Computed mutants of a 63-residue minibinder against SoxY

Target, thiosulfate oxidation carrier protein SoxY, from bacteria: MELTRRETLIIGAAALAVAAVPLRARAATVDDLIAEFTGGADVAEGGVELDAPEIAENGNTVPIEVGAEGASAIMVLAAGNPTPPVATFNFGPLSGASRAKTRIRLAGTQDVIAVAKLADGSFARTSKNVKVTIGGCGG
Starting binder: SREEIFDSMEEVEKKYPEYYDNQEIYDIEDDDYEVEGPFIEDGKEKTFILIRKKNRVLLKILD

Modelled complex:
């Protein structure tokens, strides 16, 4: 194994510059986070897939899937959590799927929002309301 | 802050099982991606950045 792989990994991180400003430092709203991610550009409804259950019995581990064909990035937000940012996925330029499955924490019934930067550089969003029986905020 | 290099996502999961239970990063079909998100360690919020290229994974944990 050669140790030069870190330069290659740095090249793959170039997409991070788009959302480098840490709006999370103070109670940033979902709208602020979306504007930071998009650079203030218009965001279309639809064009990103968000698969989430209508009812989550355990908010500590809610399965979701997000995807957008050809997207370079997808940001996931939990609108009703104390800390709305969940994760931002950045896909390499040769990524074919631009899809991710993950498990997230939801403090209670709320909207989960996915925002994607599409292949043409435009932005798309979708949201789903998830009803949560047992809240998953580590408390 | 710290950086760690792994030869697979399986090795990452073995070392940090509690930190990745909520994110099924293995369910990303491609092997060229990066994930950034909040990370709680010892009661402090940190930022993790996971960069995958083929079988090589770089994990950065930022204070």
């Amino acid at each position: 194994m050669e140790l030069t792989r870190r330069e290659t990994l740095i090249i793959g991180a170039a997409a991070l510059a788009v959302a480098a400003v840490p709006l999370r430092a103070r109670a940033a709203t979902v709208d602020d986070l979306i504007a930071e991610f998009t650079g203030g550009a218009d965001v279309a409804e639809g064009g990103v897939e968000l698969d989430a259950p209508e009812i989550a019995e355990n908010g500590n581990t809610v399965p979701i899937e997000v995807g957008a064909e050809g997207a370079s990035a997808i940001m996931v937000l939990a609108a009703g959590n104390p800390t709305p940012p969940v994760a931002t996925f950045n896909f390499g330029p040769l990524s074919g799927a631009s899809r991710a499955k993950t498990r997230i924490r939801l403090a209670g019934t709320q909207d989960v929002i996915a925002v994607a930067k599409l292949a043409d550089g435009s932005f798309a969003r979708t949201s789903k309301n998830v009803k949560v029986t047992i809240g998953g905020c580590g408390g | 802050s710290r950086e760690e290099i792994f030869d697979s996502m399986e090795e990452v999961e073995k070392k940090y099982p509690e930190y990745y239970d909520n994110q099924e990063i293995y369910d990303i079909e491609d092997d060229d991606y990066e994930v950034e998100g909040p990370f709680i360690e010892d009661g402090k919020e940190k930022t993790f950045i996971l960069i995958r290229k083929k079988n090589r994974v770089l994990l950065k944990i930022l204070d």

SoxY carries sulfur intermediates during bacterial thiosulfate oxidation. The sequence used here may be only one domain of it. The site was built around two target strand stretches, V86 to F91 and R99 to I104, with nearby loops that included T83, P85, G92 and S95 to A97. It offered basic residues (R99, K101, R103, R105), an aromatic surface at F89 and F91, and exposed strand backbone.

The starting binder met it with a loop and its second strand. In the loop, binder E24 formed a salt bridge with target R103, D27 lay against K101, I28 covered F89 and A100, and D30 hydrogen-bonded to S95 and to the backbone of G96 and A97. In strand 2, the backbones of D32, E34 and E36 paired with those of G92, N90 and T88, while V35 sat on F89.

All structures and outcomes here were computed by a structure prediction model, and none has been tested by experiment.

1. The swap was E36→Q, in binder strand 2. The mutant was predicted to keep the affinity of the best design so far, which stayed unchanged. E36 had paired with target T88 through its backbone. Q36 kept that pairing, and its side chain added a hydrogen bond to the backbone of V21 and contact with L23, in a shifted pose. Glutamine is close to glutamate in size and still polar, which may be why the change was tolerated.

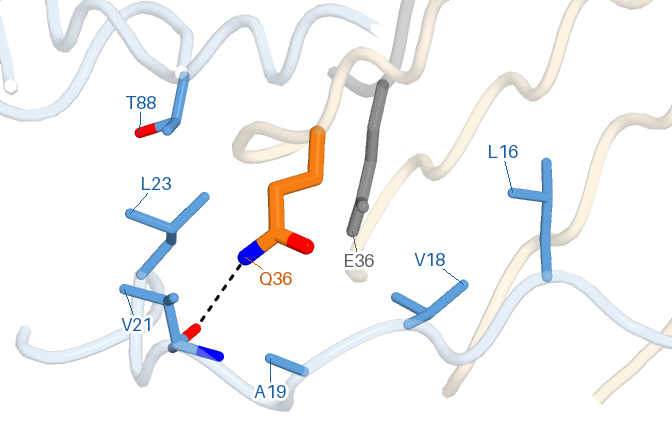
Close-up of E36→Q, with the old side chain gray, the new one orange, and target residues L16, V18, A19, V21, L23 and T88 blue. Dashes in these pictures mark polar contacts in a single prediction; the text counts only contacts that most of the models share.

2. The swaps were N22→S, in the binder loop, and E36→A, in strand 2. Engineered into the best design so far, they were predicted to loosen binding to the target by a large margin, so the pair was dropped. N22 had touched target R103 and R105 only lightly, and E36 had paired with T88. The mutant's placement was too uncertain to read new contacts. Alanine can still pair through its backbone, so the old contacts don't explain the size of the loss, nor do they divide it between the swaps.

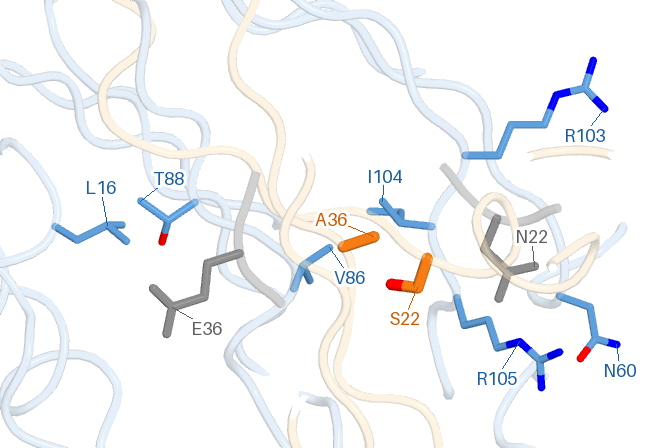
Close-up of N22→S and E36→A laid onto the earlier pose, with target residues L16, N60, V86, T88, R103, I104 and R105.

3. The swaps were Q23→S and I28→K, both in the binder loop. As a result, predicted affinity held, and the best design so far was kept. Q23 had brushed V86, T102 and R103 of the target; S23 instead paired with T88, backbone to backbone. I28 had covered F89 and A100, whereas K28 came only lightly near R103, I104 and R105. The binder had settled in a different pose, so its new contacts may have made up for the lost nonpolar one.

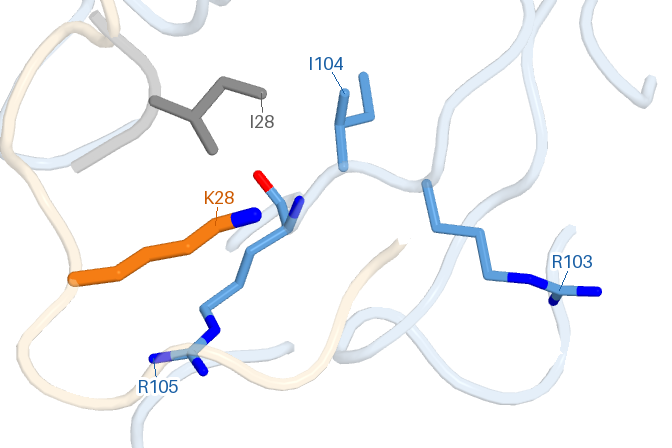
Close-up of I28→K, with the old binder laid onto the new pose and target residues R103, I104 and R105.

4. The swaps were D30→F, in the binder loop, and E45→T, in strand 3. The mutant was predicted to lose much of its affinity for the target, and neither swap was carried forward. D30 had hydrogen-bonded to S95 and to the backbone of G96 and A97, while E45 had only grazed T83. No dependable pose came back for the mutant. A bulky, nonpolar phenylalanine may have suited the small, polar surroundings of S95 poorly, but E45→T could have contributed.

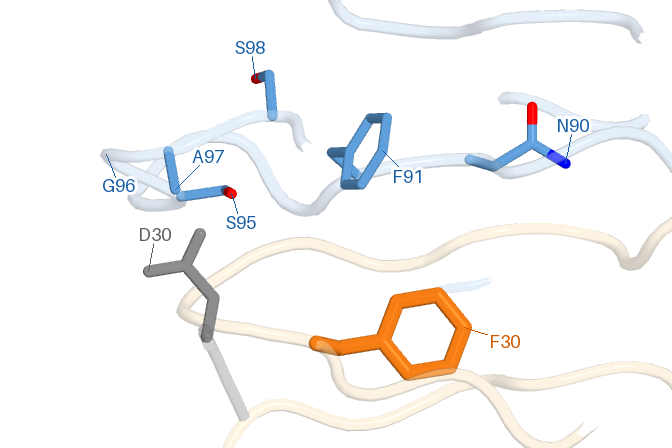
Close-up of D30→F laid onto the earlier pose, with target residues N90, F91, S95, G96, A97 and S98.

5. The swaps were V35→K, in binder strand 2, and I51→V, in strand 3. Engineered into the best design so far, they were predicted to loosen binding to the target greatly, and that design stood. V35 had rested on target F89, while I51 had no lasting target contact. The model gave no trustworthy new contacts. Placing a charged lysine where a nonpolar valine had met an aromatic ring is a plausible cause, though the pair was never separated.

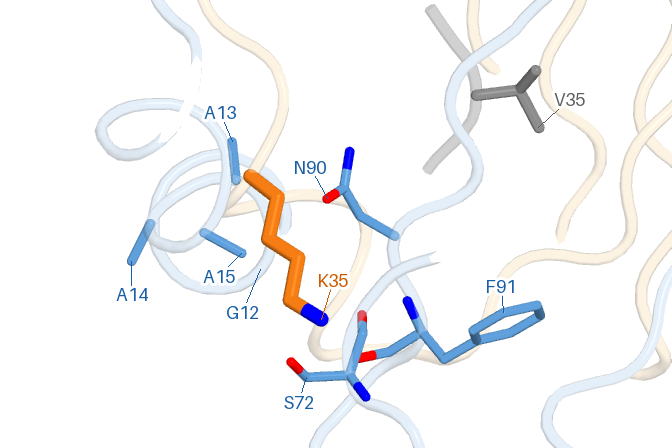
Close-up of V35→K laid onto the earlier pose, with target residues G12, A13, A14, A15, S72, N90 and F91.

6. The swap was E29→L, in the binder loop. As a result, predicted affinity decreased plainly, and E29 was retained. This glutamate had made only slight contact with target A97, and the leucine's own contacts could not be resolved. So small a contact explains little. Losing a negative charge near a site rich in basic residues is one possible reason.

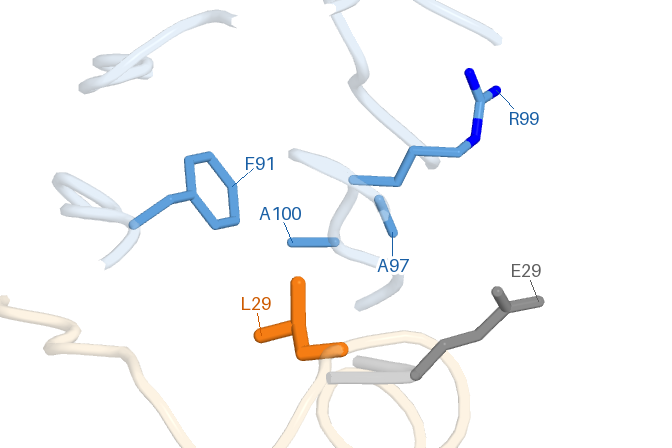
Close-up of E29→L, with target residues F91, A97, R99 and A100.

7. The swap was I51→W, in binder strand 3. The mutant was predicted to lose affinity for the target, a plain drop, so I51 remained. I51 had no steady contact with the target, and W51 could not be placed with confidence. The contacts therefore offer no direct explanation. Tryptophan is much larger than isoleucine, so it may have disturbed the binder itself.

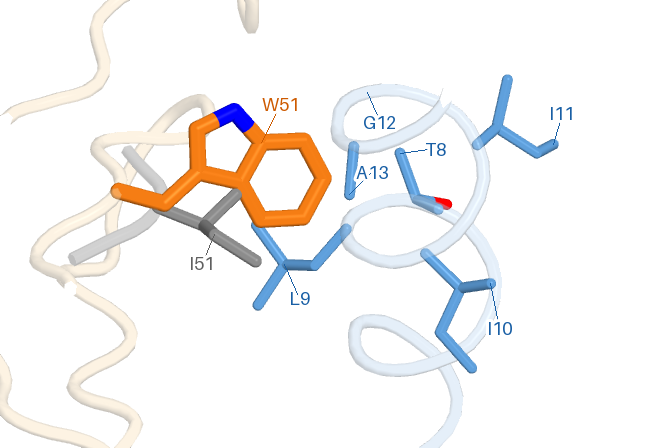
Close-up of I51→W laid onto the earlier pose, with target residues T8, L9, I10, I11, G12 and A13.

8. The swaps were Q23→D, in the binder loop, and I51→H, in strand 3. Engineered into the best design so far, they were predicted to loosen binding to the target plainly, and both were set aside. Q23 had lightly touched V86, T102 and R103, while I51 had no settled partner on the target. The new pose was unreliable. An acid near R103 might have been expected to help by charge, so the contacts do not account for the result, and the two swaps cannot be told apart.

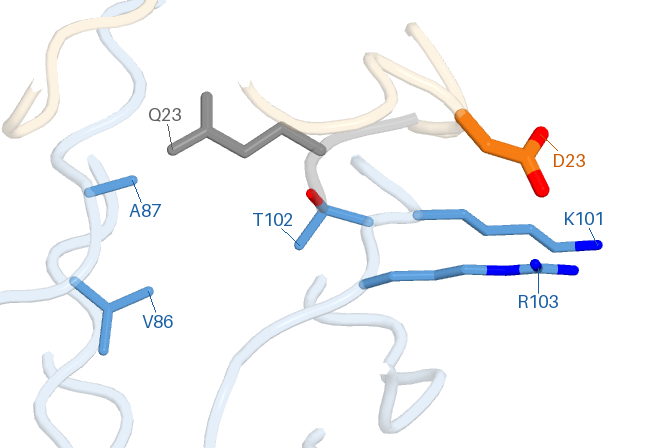
Close-up of Q23→D laid onto the earlier pose, with target residues V86, A87, K101, T102 and R103.

9. The swap was E45→P, in binder strand 3. As a result, predicted affinity decreased plainly, and E45 was kept. Its link to the target had been a faint contact with T83, and no confident contact could be assigned to P45. Proline fits poorly within most strands, so the harm may have come from a disturbed binder strand more than from the lost touch.

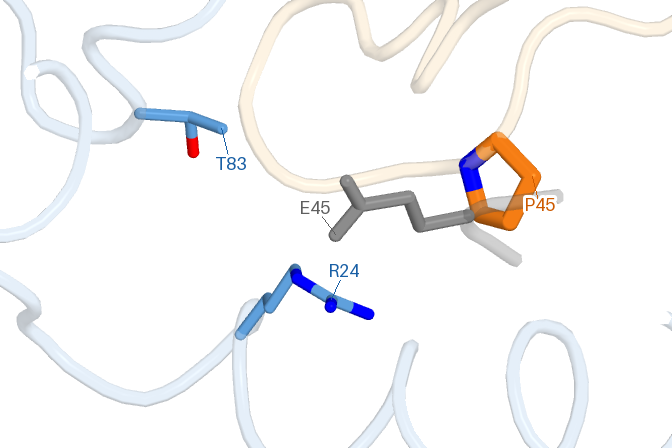
Close-up of E45→P, with target residues R24 and T83.

10. The swap was Y20→F, in the binder loop. The mutant was predicted to gain affinity for the target, a plain improvement, and became the best design so far. Residue 20 had no steady target contact before or after. The new contacts were at N22, whose side chain now hydrogen-bonded to the backbone of T83 and P85 and lay against V86. The swap removed only a hydroxyl group, so its effect was presumably indirect; the contacts do not show how it reached N22.

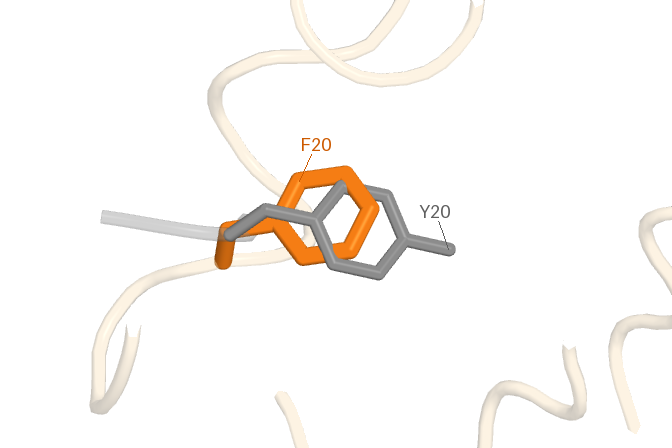
Close-up of Y20→F, with the old binder laid onto the new pose and no target residue near enough to be drawn.

11. The swaps were D21→A and D30→G, both in the binder loop and made on the Y20→F design. Engineered into the best design so far, they were predicted to preserve binding to the target, and that design was kept. D21 had been loosely near R105; A21 hydrogen-bonded to it through its backbone. G30 lost every contact D30 had made with S95, G96 and A97. Meanwhile the D32 side chain gained a hydrogen bond to the backbone of L94, and N22 left V86. These gains may have offset the losses.

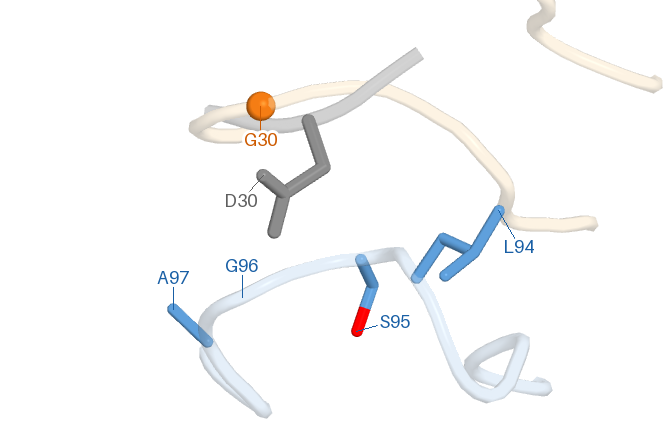
Close-up of D30→G, with target residues L94, S95, G96 and A97.

12. The swap was D32→F, in binder strand 2. As a result, predicted affinity decreased plainly, and D32 stayed. D32 had paired with target G92 through its backbone and lain against it. F32 had no steady target contact, and the binder took a different pose. A large aromatic ring may not have fitted where the smaller aspartate had sat.

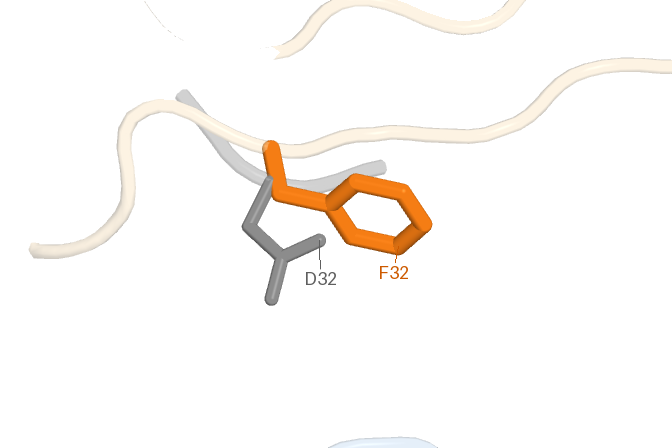
Close-up of D32→F, with the old binder laid onto the new pose and no target residue near enough to be drawn.

13. The swaps were Y26→P and D27→E, neighbors in the binder loop. The mutant was predicted to gain affinity for the target by a large margin, and it became the best design so far. Y26 had touched F89 and T102; P26 kept only F89. E27 kept the backbone pairing of D27 with K101 but not its side-chain contact. Nearby, the Q23 side chain hydrogen-bonded to the backbone of V86 and met A87, and I28 reached F91, while N22 lost its bonds to T83 and P85 and its contact with V86. Proline's rigidity may have helped settle the loop, but the swaps were not tested singly.

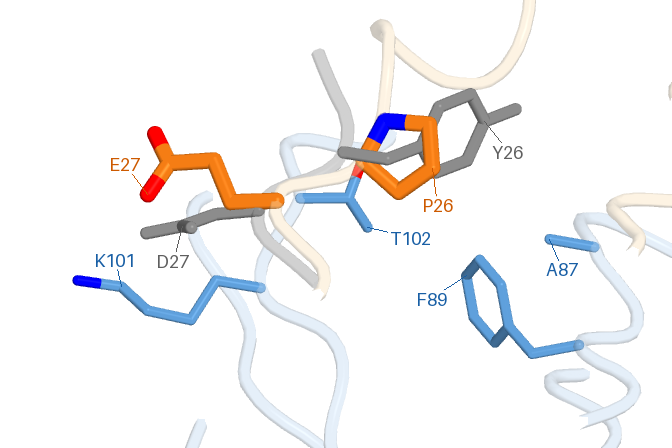
Close-up of Y26→P and D27→E, with target residues A87, F89, K101 and T102.

14. The swap was E36→P, in binder strand 2 of the newly adopted design. Engineered into the best design so far, it was predicted to loosen binding to the target by a large margin, so E36 remained. E36 had paired with T88 through its backbone and lain against it. The mutant had no reliable pose. Proline lacks the backbone N–H that other residues have, which probably made this strand pairing hard to keep.

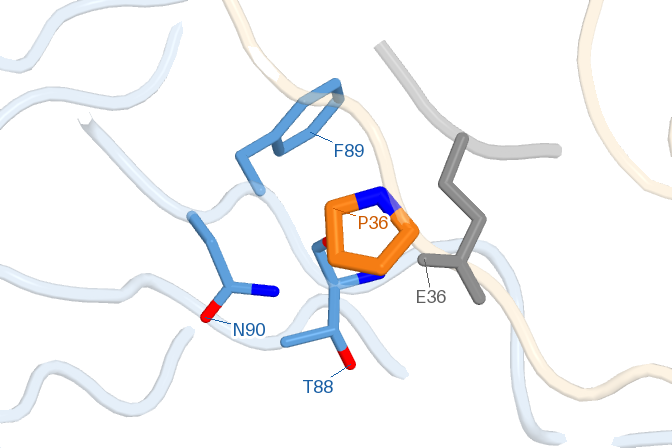
Close-up of E36→P, with target residues T88, F89 and N90.

15. The swaps were P26→Y, in the binder loop, and E34→D, in strand 2. As a result, predicted affinity decreased greatly, and both were rejected. Y26 moved from F89 to T102. Q23 lost V86 and A87, and I28 exchanged F91 for F89. D34 kept the backbone pairing with N90 and even added a hydrogen bond to it. The visible losses were thus in the loop, which may point to P26→Y, though E34→D cannot be cleared.

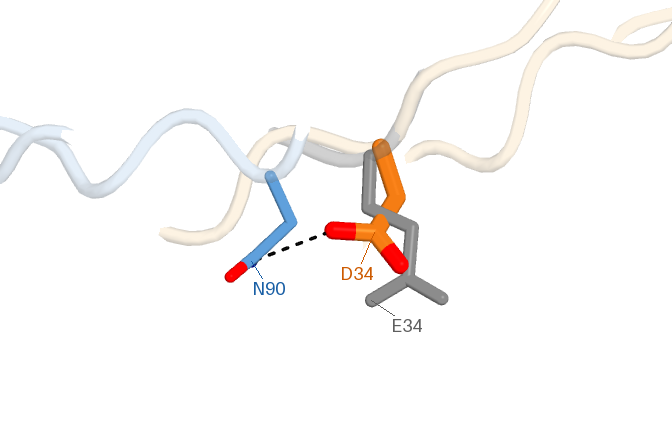
Close-up of E34→D, with target residue N90.

16. The swaps were E27→A, in the binder loop, and E36→M, in strand 2. The mutant was predicted to lose affinity for the target by a large margin, and the best design so far was unchanged. E27 had paired with K101 and E36 with T88, both through backbone, and E36 had also lain against T88. The mutant's contacts were not predicted clearly. Both swaps removed a negative charge, which may have mattered near the basic residues, but their shares are unknown.

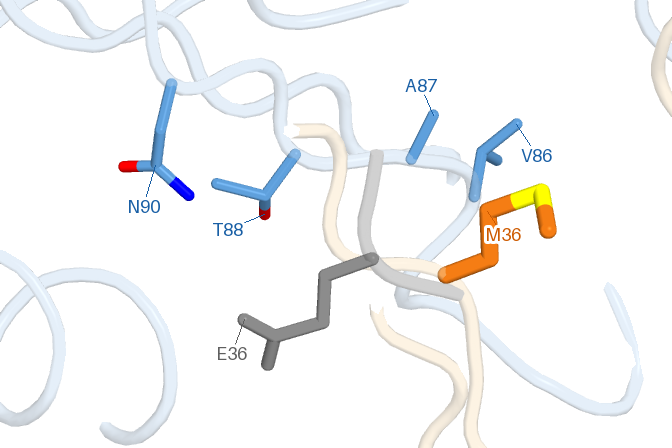
Close-up of E36→M laid onto the earlier pose, with target residues V86, A87, T88 and N90.

17. The swaps were E27→Q, in the binder loop, and Y33→E, in strand 2. Engineered into the best design so far, they were predicted to loosen binding to the target greatly, and neither was kept. E27 had paired with K101 through its backbone, and Y33 had lightly touched N90, F91 and G92. No firm pose emerged. Replacing an aromatic residue with a charged one beside F91 may have hurt, but the loss of charge at E27 came with it.

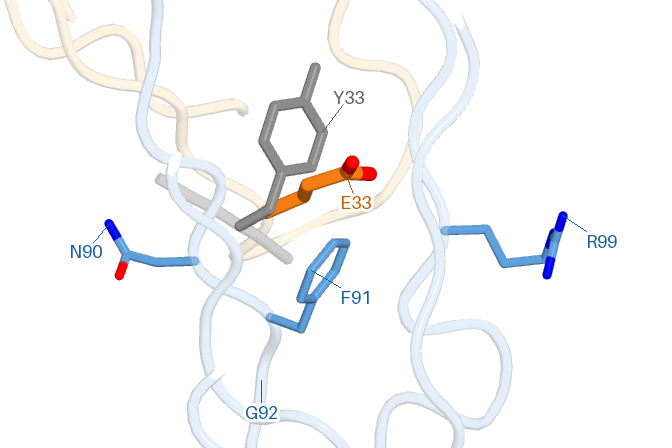
Close-up of Y33→E, with target residues N90, F91, G92 and R99.

The best design overall was the mutant from trial 13, carrying Y20→F, Y26→P and D27→E. It was predicted to bind far better than the starting binder.

Final binder: SREEIFDSMEEVEKKYPEYFDNQEIPEIEDDDYEVEGPFIEDGKEKTFILIRKKNRVLLKILD

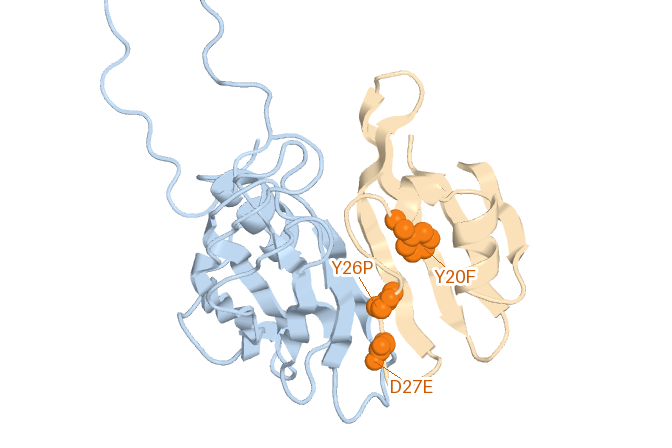
The whole final complex, with the target pale blue, the binder pale orange, and side chains that differ from the start shown as orange spheres.

For this target, the predictions favored a binder that pairs along the exposed strand and fits a well-ordered loop beside it. Binder positions 32, 34 and 36 carried the strand pairing, with G92, N90 and T88. Proline at 36 and phenylalanine at 32 are best avoided. Glutamine at 36 was tolerated in the starting design, while alanine and methionine there appeared only in losing pairs.

Between those positions, V35 offered a small nonpolar side chain to F89; lysine there is a doubtful choice, though it was tested only alongside I51→V. In the loop, P26 with E27 was the favored combination, P26 meeting F89 and E27 pairing with K101. Nonpolar I28 met F91 and A100, although lysine at 28 held level in another pose. Polar Q23 reached the backbone of V86, and acidic E24 suited R103, though E24 was never varied.

At position 30, aspartate bonded to S95, but glycine held level alongside D21→A, so that contact may be dispensable; bulky phenylalanine is a risk. Residues with little or no target contact also deserve care: leucine at 29, proline at 45 and tryptophan at 51 each lowered predicted affinity alone, while phenylalanine at 20 raised it.